This report concerns the DUF1801 domain-containing protein from Actinomycetota.

Target sequence: MDFIERLDEPQRTEIRRVHDLITTVAPDLEVEAGEKIIGYGPYHYRYASGREGDAHLIGLAPRKGSISLYVSCTKDGAYLAESYVDRLPKASIGKSCVRFKRTSDLDLAILRELIAEAARLGPPYVATP

Starting design, a nanobody (VHH) numbered sequentially along its chain: QVQLVESGGGLVQAGGSLRLSCAASGSISAFPVMGWYRQAPGKQRELVAAIYLDGDIEYADSVKGRFTLSRDNAKNTVYLQMNSLKPEDTAVYYCNVYIGRDYWGQGTQVTVSS

This is the structural model for those sequences.
């Protein structure tokens, strides 16, 4: 896709690897690229406060010197990504953000597991008809 | 959905300063990416500065050290403080926020005279 093709190396290869992992694990998520981020699984959210908007279940952003993977999912009232902090020790994890320098720093089987679980759980705060 | 209102542009002499504001309509708690782009006549739109959800900020090399991006979540507003302005900073500046998709402001003209 054009977003990935416009990146300089080594980021292009690293982002393509994560992108391919997401699309392989969760093929039903629609892919939408923005200016700085690739979104996967668009949805509409509505908080109890009445605040609402559009988001993606998963987001992938190339950063200077790092990669950010945003996982919107919650499980048992907490961000799903935070439950992986001990299994992805070279990533910096806070709230919905998993940040790492390169894919070789991670166990990609664990990253795949996170993506698969996010796809199974689905987006938070979706209004029910 | 999200509407963006930009302000703070205008005409300034080289070496001067301007502060751009972008207020988002509606309620926001955190945007994954917020920032500013600019487009000079005959040129492609380019990133000026972006702030990510985790607070990290990316600046274009041409503005680093002169421009400062900040965010006030209570006011749903992002600011671009532009110091030591040069004629090559002359452009239309666009606020951008990403939440589900990219939203763009109408653009505000900044003109730096020599």
């Amino acid at each position: 896709m054009d977003f990935i093709e416009r990146l300089d190396e080594p980021q292009r290869t690293e982002i393509r690897r994560v992108h391919d992992l997401i699309t392989t694990v969760a093929p039903d998520l629609e892919v939408e690229a923005g200016e700085k981020i690739i979104g996967y699984g668009p949805y509409h959210y509505r908080y109890a406060s009445g605040r609402e908007g559009d988001a993606h279940l998963i987001g992938l952003a190339p950063r200077k010197g790092s990669i950010s993977l945003y996982v919107s999912c919650t499980k048992d009232g907490a961000y799903l990504a935070e439950s992986y902090v001990d299994r992805l020790p070279k990533a910096s994890i806070g709230k919905s953000c998993v940040r790492f320098k390169r894919t070789s720093d991670l166990d990609l089987a664990i990253l795949r597991e996170l993506i698969a679980e996010a796809a199974r759980l689905g987006p938070p705060y979706v209004a029910t008809p | 959905q999200v509407q963006l209102v930009e302000s703070g542009g205008g005409l300034v002499q080289a070496g001067g300063s301007l502060r751009l504001s972008c207020a988002a309509s509606g309620s926001i708690s955190a945007f994954p990416v917020m920032g500013w782009y600019r487009q000079a006549p005959g040129k492609q739109r380019e990133l000026v500065a972006a702030i990510y959800l985790d607070g990290d900020i990316e600046y274009a090399d041409s503005v680093k050290g002169r421009f400062t991006l900040s965010r006030d979540n209570a006011k749903n507003t992002v600011y671009l403080q532009m110091n030591s302005l040069k004629p090559e900073d002359t452009a239309v500046y666009y606020c951008n926020v990403y939440i589900g998709r990219d939203y763009w402001g109408q653009g505000t003209q900044v003109t730096v005279s020599s």

Nothing here was tested in the laboratory: the structures and every effect on binding are computed by models.

## Round 1: S29Q + V33W + Y52E

Effect on affinity, S29Q + V33W + Y52E: predicted detrimental, judged against the starting design, which serves as the first working design. In that design, binder Ser29 in CDR1 hydrogen-bonds to target Arg51, Val33 in CDR1 rests on target Lys36, and Tyr52 in CDR2 lies against target Arg63. The model cannot place the variant reliably, so its new contacts are unknown. One plausible factor is the loss of the aromatic ring at 52, but three mutations arrive together and none can be singled out. The working design stays as it is.

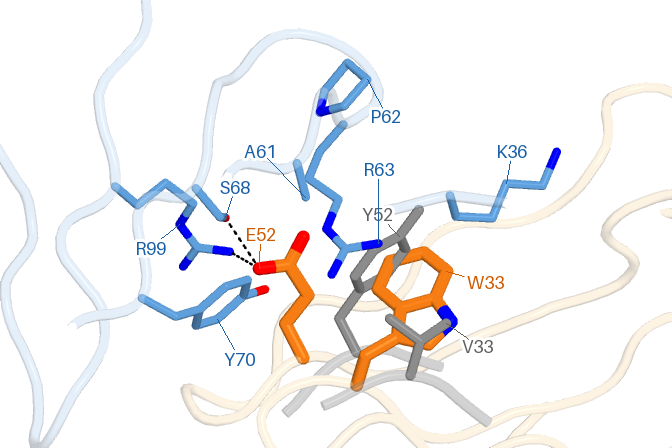
Close-up of Y52E and V33W, with the old side chains in gray, the new ones in orange and target residues Lys36, Ala61, Arg63 and Tyr70 among those in blue. In every panel, a dashed line is a polar contact in that particular model; the text counts only contacts that most of the models share.

## Round 2: S29E + D56E + Y98I

Under S29E + D56E + Y98I, the affinity of this binder is predicted to move downward. Ser29 starts with its hydrogen bond to target Arg51, and Asp56 in CDR2 forms salt bridges with target Arg63 and Arg99. Tyr98 in CDR3 covers target Gly34, Ile37 and His56, and also hydrogen-bonds to His56. No trustworthy pose emerges for the variant. Both glutamates carry a charge that suits arginine, so the more obvious mismatch is isoleucine, which has no aromatic ring to offer at 98. That remains an inference, since the round does not separate the three. The mutations are dropped.

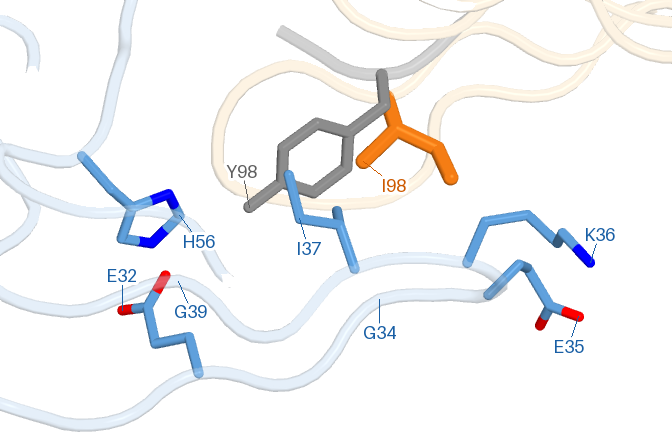
Close-up of Y98I, laid onto the earlier design's pose, with target residues Gly34, Ile37, Gly39 and His56 among those drawn.

## Round 3: Y52L

Y52L makes binding weaker, according to the prediction. This is a single mutation, so the result belongs to position 52 alone. Tyr52 sits in CDR2 with its side chain against target Arg63, and the model gives no dependable position for the leucine that replaces it. Leucine is nonpolar and fairly large but not aromatic, and an aromatic ring is a good partner for arginine's flat, charged end. Losing that pairing probably accounts for the drop. Tyr52 remains in the working design.

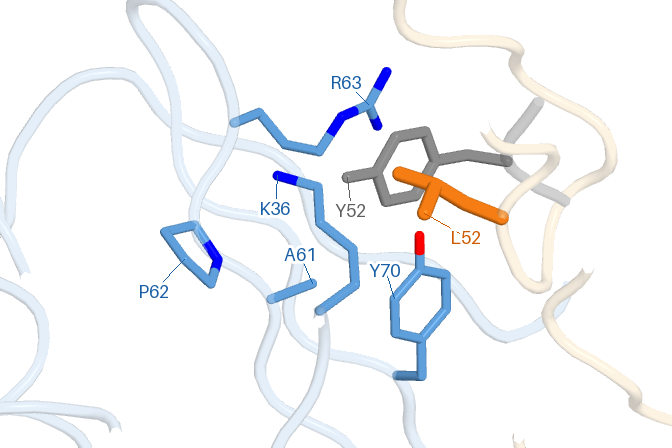
Close-up of Y52L, with target residues Lys36, Ala61, Pro62, Arg63 and Tyr70.

## Round 4: S27Y + E58Q + I99R

With S27Y + E58Q + I99R, the affinity of the binder for the target is expected to fall. Ser27 in CDR1 hydrogen-bonds to target Arg51 and lies against it. Glu58 in CDR2 forms a salt bridge with target Lys36, while Ile99 in CDR3 has only slight contact with target Asp54. The variant's interface cannot be modelled with confidence. Glutamine is neutral, so E58Q gives up the charge that faces Lys36, which may contribute to the loss. The other two mutations could matter as much. The working design is unchanged.

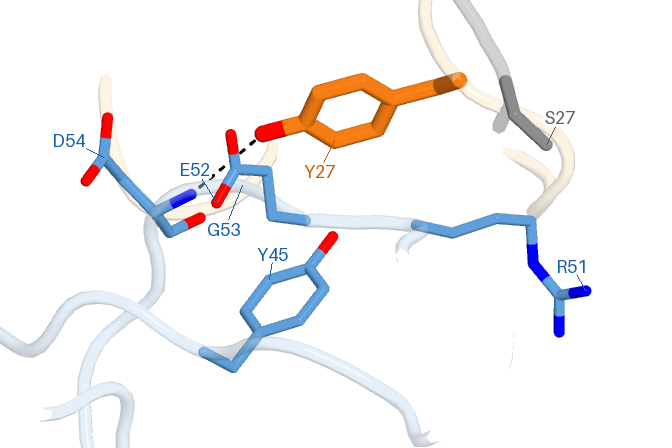
Close-up of S27Y, with target residues Tyr45, Arg51, Glu52, Gly53 and Asp54.

## Round 5: Y52I + D54Y + D102I

Within the binder, the Y52I + D54Y + D102I change decreases its predicted affinity for the target. Tyr52 contacts target Arg63, and its CDR2 neighbour Asp54 forms salt bridges with target Arg63 and Arg99. In CDR3, Asp102 touches target Gly34 and Glu35 and hydrogen-bonds to the backbone of Glu35. The variant's own contacts are left unresolved. Tyrosine at 54 has no negative charge for the two arginines, a likely cost, though the individual contributions cannot be told apart. None of the three mutations is kept.

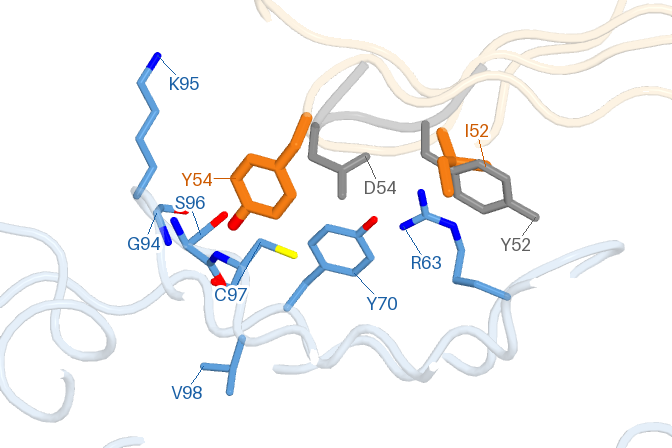
Close-up of D54Y and Y52I, laid onto the earlier design's pose, with target residues Arg63, Tyr70, Ser96 and Cys97 among those drawn.

## Round 6: D56L + Y98H + G100F

Effect on affinity, D56L + Y98H + G100F: detrimental, as predicted. Before the change, Asp56 bridges to target Arg63 and Arg99, and Tyr98 covers target Gly34, Ile37 and His56 while hydrogen-bonding to His56. Gly100, also in CDR3, makes only light contact with target Glu32, Asp54 and His56. The model settles on no clear placement for the new side chains. Phenylalanine is much bulkier than glycine, so crowding at 100 is one possible reason, not isolated here from the other two mutations. The earlier residues all stay.

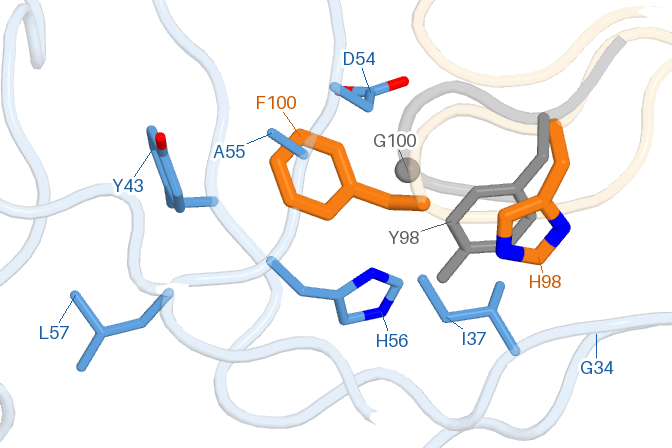
Close-up of Y98H and G100F, laid onto the earlier design's pose, with target residues Gly34, Ile37, Asp54 and His56 among those drawn.

## Round 7: S27E + Y52D + G100Y

Under S27E + Y52D + G100Y, the affinity of this binder moves downward in the prediction. Ser27 begins with a hydrogen bond to target Arg51, Tyr52 with its contact on target Arg63, and Gly100 with a light touch on target Glu32, Asp54 and His56. Where the replacements would sit is uncertain. Glutamate near Arg51 and aspartate near Arg63 both have a suitable charge, yet that is not enough to help. Aspartate lacks the ring of Tyr52, which may be part of the cause. The working design carries on without these mutations.

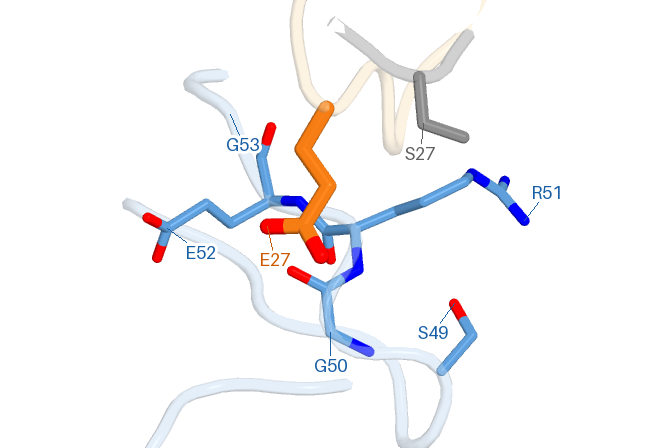
Close-up of S27E, laid onto the earlier design's pose, with target residues Ser49, Gly50, Arg51, Glu52 and Gly53.

## Round 8: S29D + D56G + Y103Q

S29D + D56G + Y103Q makes binding no different, by the model's estimate. Asp29 loses the hydrogen bond that Ser29 made to target Arg51 and finds no steady replacement. Gly56 gives up both salt bridges of Asp56, keeping a faint contact with target Arg63. Position 103, in CDR3, has no steady target contact before or after. Elsewhere, binder Pro32 now rests on target Ile37 and Tyr70, and Tyr98 hydrogen-bonds to the backbone of target Gly39. These gains may offset the losses, though the contacts do not prove it. With no advantage shown, the mutations are not carried forward.

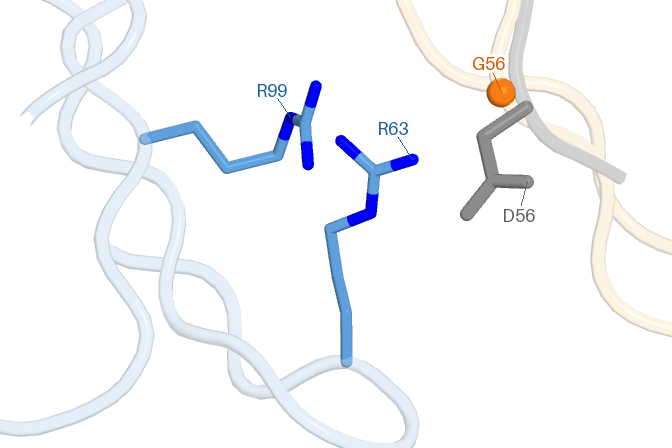
Close-up of D56G, with target residues Arg63 and Arg99.

## Round 9: V33I + E58R + G100M

With V33I + E58R + G100M, the affinity of the binder for the target falls, again as a prediction. Val33 lies against target Lys36, Glu58 holds the same lysine through a salt bridge, and Gly100 lightly meets target Glu32, Asp54 and His56. The altered interface is not modelled reliably. Arginine at 58 replaces an attraction to Lys36 with two like charges, which would be expected to hurt. The changes at 33 and 100 may also contribute. The working design keeps its original residues.

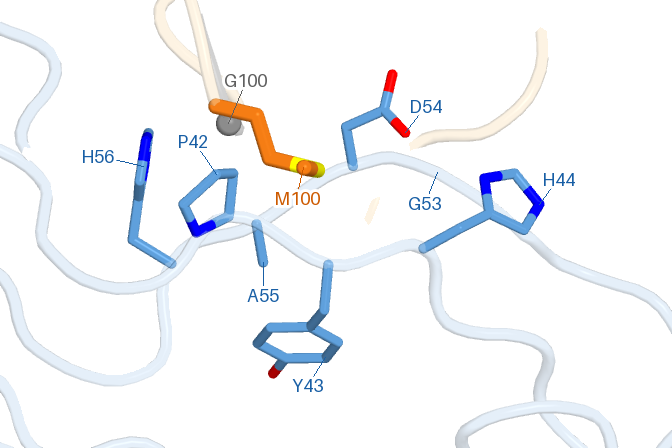
Close-up of G100M, laid onto the earlier design's pose, with target residues Pro42, Asp54, Ala55 and His56 among those drawn.

## Round 10: D54S

Within the binder, the D54S change decreases its predicted affinity for the target. Only one residue differs, so the effect can be assigned to position 54. Asp54 in CDR2 forms salt bridges with target Arg63 and Arg99. The pose with serine is too uncertain to read. Serine is polar but uncharged, so it cannot replace those salt bridges, and this probably explains the loss. Asp54 stays.

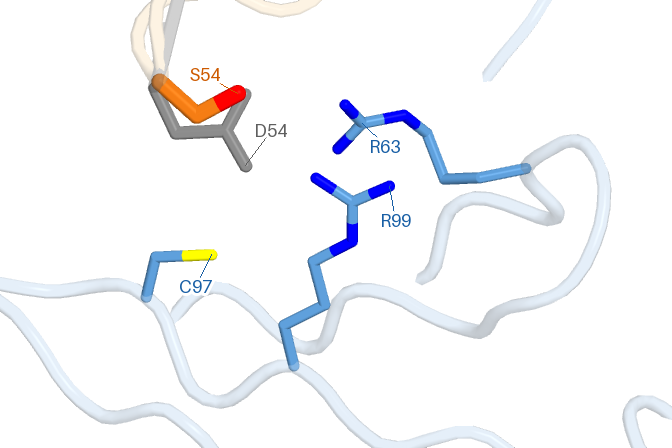
Close-up of D54S, laid onto the earlier design's pose, with target residues Arg63, Cys97 and Arg99.

## Round 11: D102A

Effect on affinity, D102A: predicted detrimental. This is another single mutation, in CDR3. Asp102 lies against target Gly34 and Glu35, and its side chain hydrogen-bonds to the backbone of Glu35. No firm pose is available for the variant, but alanine's small nonpolar side chain cannot form that hydrogen bond, a likely reason for the weaker prediction. The aspartate is retained, even though the target residue it meets is itself acidic.

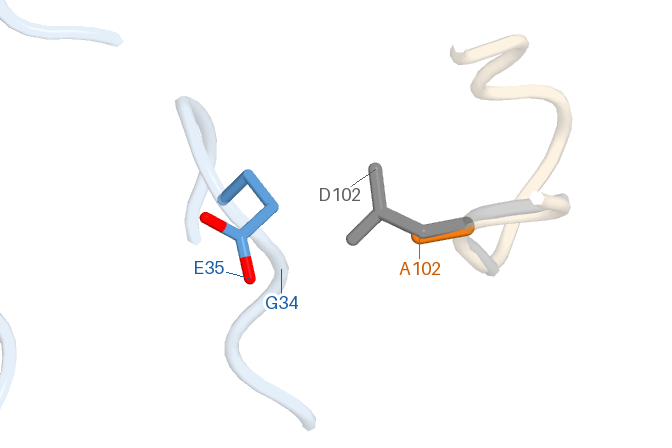
Close-up of D102A, laid onto the earlier design's pose, with target residues Gly34 and Glu35.

## Round 12: P32M

Under P32M, the affinity of this binder is predicted to move upward. Pro32 in CDR1 has only marginal contact with target Tyr70. Met32 reaches target Ile37, His56, Gly59 and Tyr70. Other binder residues gain contacts too: Tyr52 with target Ala61, Asp54 through a hydrogen bond to Tyr70, and Tyr98 through one to the backbone of Gly39. Methionine's longer, nonpolar side chain probably suits this largely uncharged patch better than proline's compact ring. P32M enters the working design.

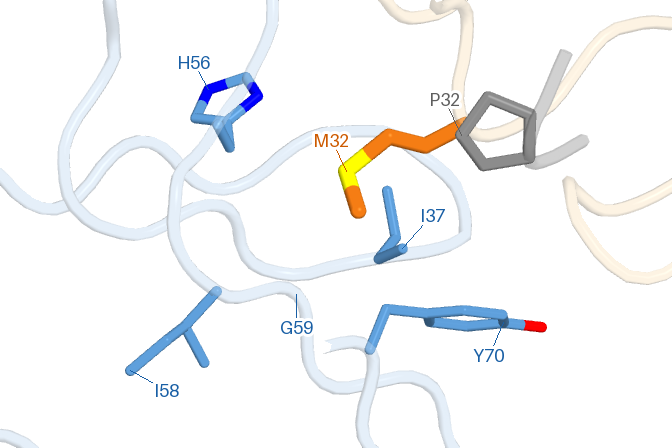
Close-up of P32M, with target residues Ile37, His56, Ile58, Gly59 and Tyr70.

## Round 13: Y52L + I99V + D102G

Y52L + I99V + D102G makes binding much weaker in the model's ranking. In the working design, Tyr52 now covers target Lys36, Ala61 and Arg63, and Ile99 rests on target Asp54. Asp102 still hydrogen-bonds to the backbone of target Glu35, despite the like charge of that residue's side chain. The variant's contacts cannot be assigned with confidence. Glycine has no side chain with which to make the Asp102 hydrogen bond, which may account for part of the large drop. The shares of the three mutations remain unknown, and none is adopted.

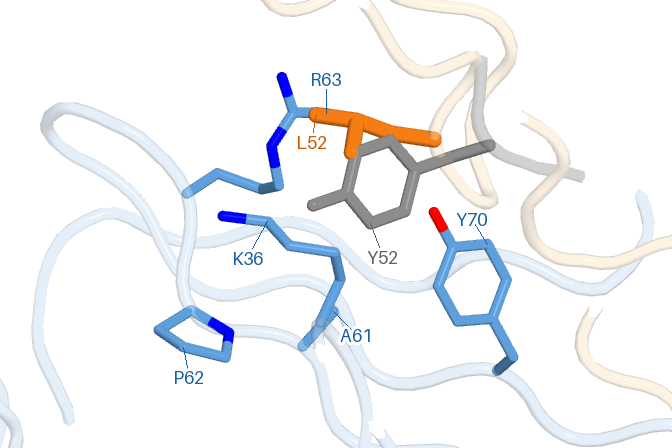
Close-up of Y52L, laid onto the earlier design's pose, with target residues Lys36, Ala61, Pro62, Arg63 and Tyr70.

## Round 14: Y52F + Y98F

With Y52F + Y98F, the affinity of the binder for the target rises, and the predicted gain is large. Phe52 keeps the contacts of Tyr52 with target Lys36, Ala61 and Arg63. Tyr98 hydrogen-bonds to the backbone of target Glu32 and Gly39; Phe98 loses those bonds but still covers Gly34, Ile37, Gly39 and His56, and adds Glu32 and Ala33. Phenylalanine keeps the ring without a polar hydroxyl, which may suit the nonpolar part of this surface. The two mutations are not separated, and both join the working design.

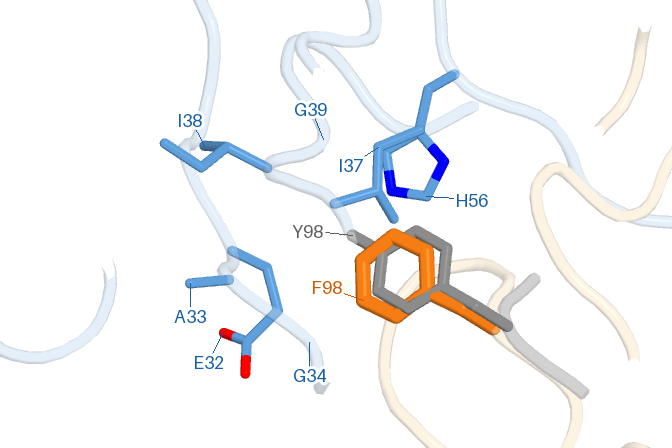
Close-up of Y98F, with target residues Glu32, Ala33, Gly34, Ile37, Gly39 and His56 among those drawn.

## Round 15: M34V + L53P + I99F

Within the binder, the M34V + L53P + I99F change greatly increases its predicted affinity for the target. Position 34 in CDR1 has no steady target contact with either residue. In CDR2, Pro53 keeps the contact of Leu53 with target Tyr70 and adds Ile37. In CDR3, Ile99 touches target Asp54 and Ala55, while Phe99 also reaches Pro42 and His56. Met32 loses Ile37 and Tyr70, and Val33 loses Lys36, so the gain is not free. The broader aromatic surface of Phe99 is a plausible contributor, but credit cannot be divided. All three mutations are carried forward.

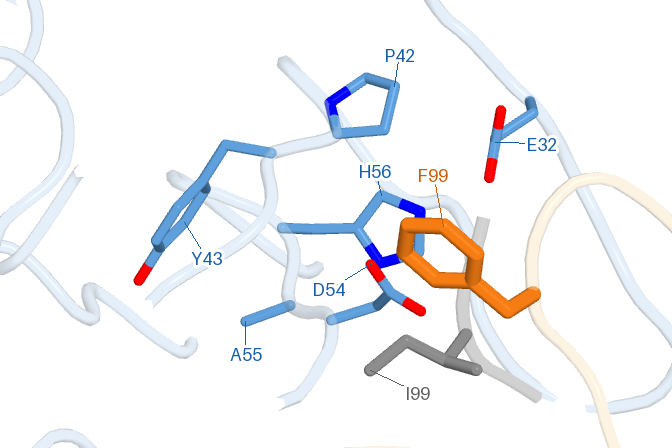
Close-up of I99F, with target residues Glu32, Pro42, Tyr43, Asp54, Ala55 and His56.

## Round 16: F52Y + D54F

Effect on affinity, F52Y + D54F: detrimental in the prediction. Tyr52 keeps every contact of Phe52, with target Lys36, Ala61, Arg63 and Tyr70. Position 54 changes more: Asp54 lies against target Tyr70 and Cys97, whereas Phe54 meets Ser72, Tyr79 and Ser96. Binder Tyr37 and Asp56 gain contacts with target Lys36 and Tyr70, without rescuing the prediction. A nonpolar ring beside two serines may be a poor match, though F52Y could also contribute. Phe52 and Asp54 remain in the working design.

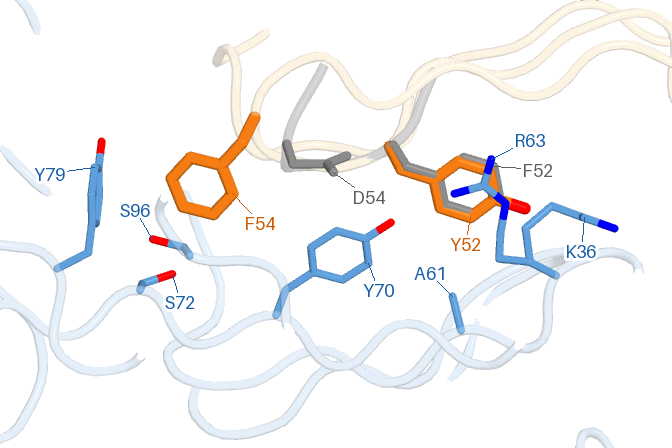
Close-up of F52Y and D54F, with target residues Lys36, Arg63, Tyr70, Ser72, Tyr79 and Ser96 among those drawn.

## Round 17: F98Y + F99I

Under F98Y + F99I, the affinity of this binder is predicted to move sharply downward. Tyr98 regains hydrogen bonds to the backbone of target Glu32 and Gly39, but loses its packing on Glu32 and Ala33. Ile99 keeps target Asp54 and gives up Pro42, Ala55 and His56. Binder Ser29 also loses contacts with target Gly53 and Asp54, while binder Asp54 gains a salt bridge with target Arg99. The smaller, non-aromatic isoleucine probably covers too little surface, although the effect of F98Y is not isolated. Both phenylalanines stay.

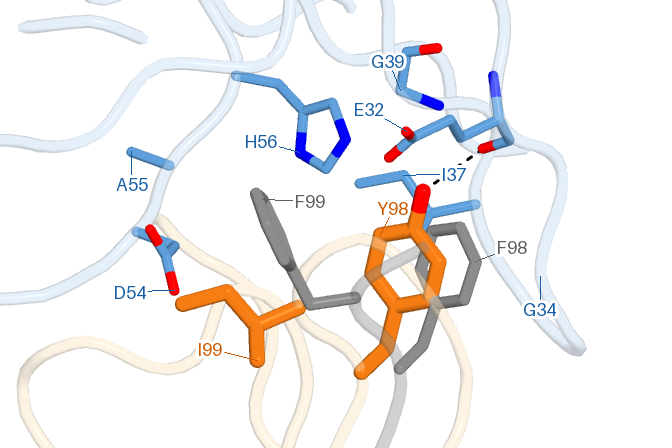
Close-up of F98Y and F99I, with target residues Glu32, Gly39, Asp54, Ala55 and His56 among those drawn.

## Round 18: V33Y

V33Y makes binding weaker, the model predicts. Val33 in CDR1 rests on target Ile37. Tyr33 keeps that contact and adds target Lys36, but binder Phe52 loses its own contact with Lys36. The larger side chain may disturb its neighbour, so that one contact is exchanged for another with no net benefit. As the only mutation in the round, V33Y carries the whole effect. Val33 remains.

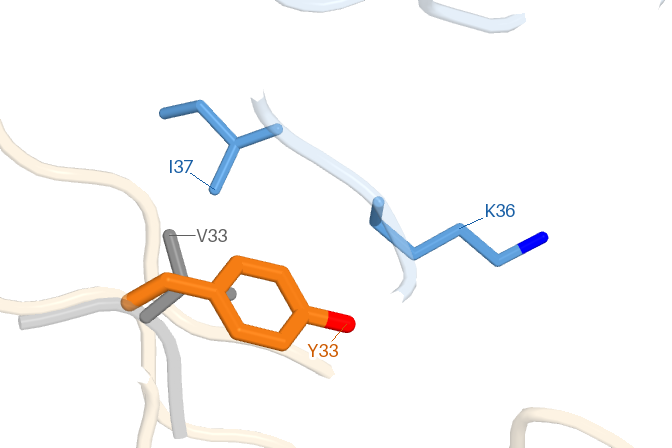
Close-up of V33Y, with target residues Lys36 and Ile37.

## Final design

The best design overall is the one reached in Round 15, carrying P32M + M34V + Y52F + L53P + Y98F + I99F. Its predicted affinity is far above that of the starting design.

Final design sequence: QVQLVESGGGLVQAGGSLRLSCAASGSISAFMVVGWYRQAPGKQRELVAAIFPDGDIEYADSVKGRFTLSRDNAKNTVYLQMNSLKPEDTAVYYCNVFFGRDYWGQGTQVTVSS

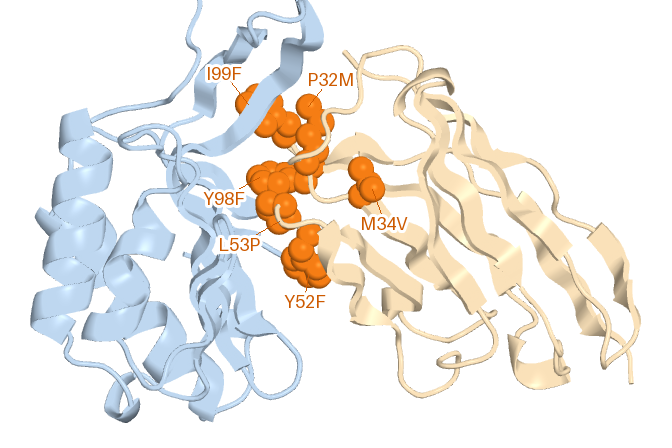
The whole final complex, with the target in pale blue, the binder in pale orange and the side chains that differ from the start as orange spheres.

## What this target wants from a binder

The predictions favor aromatic side chains at the center of the interface. Position 98 faces target Ala33, Gly34, Ile37 and His56, and phenylalanine does best there; isoleucine, histidine and tyrosine all appear in losing combinations. Position 99 also favors phenylalanine, over target Pro42, Ala55 and His56, while arginine, valine and isoleucine fare poorly in company with other mutations. Position 52 needs a ring against target Lys36, Ala61 and Arg63. Leucine alone weakens the prediction there, but the preference for phenylalanine over tyrosine is never tested by itself.

Around this center, methionine at 32 is a clear single gain. Valine at 33 is best left alone, since tyrosine loses by itself and tryptophan and isoleucine lose in combinations. Proline at 53 and valine at 34 arrive with Phe99, so their own value is unknown.

Acidic residues matter at the edges. Asp54 is worth keeping near target Arg63 and Arg99, as is Asp102 for its hydrogen bond to the backbone of target Glu35; single mutations support both. Glu58 suits the basic residues Lys36, Arg63 and Lys64, though its replacements are tested only in groups. Asp56 forms salt bridges with Arg63 and Arg99, yet one combination that removes it shows no loss, so its importance is less certain.

The predictions advise against trading the ring at 52 for an aliphatic or acidic side chain, removing the acids at 54 and 102, or placing a positive charge at 58 near Lys36. Large side chains at Gly100 are also a poor bet, though they have only been tried alongside other mutations.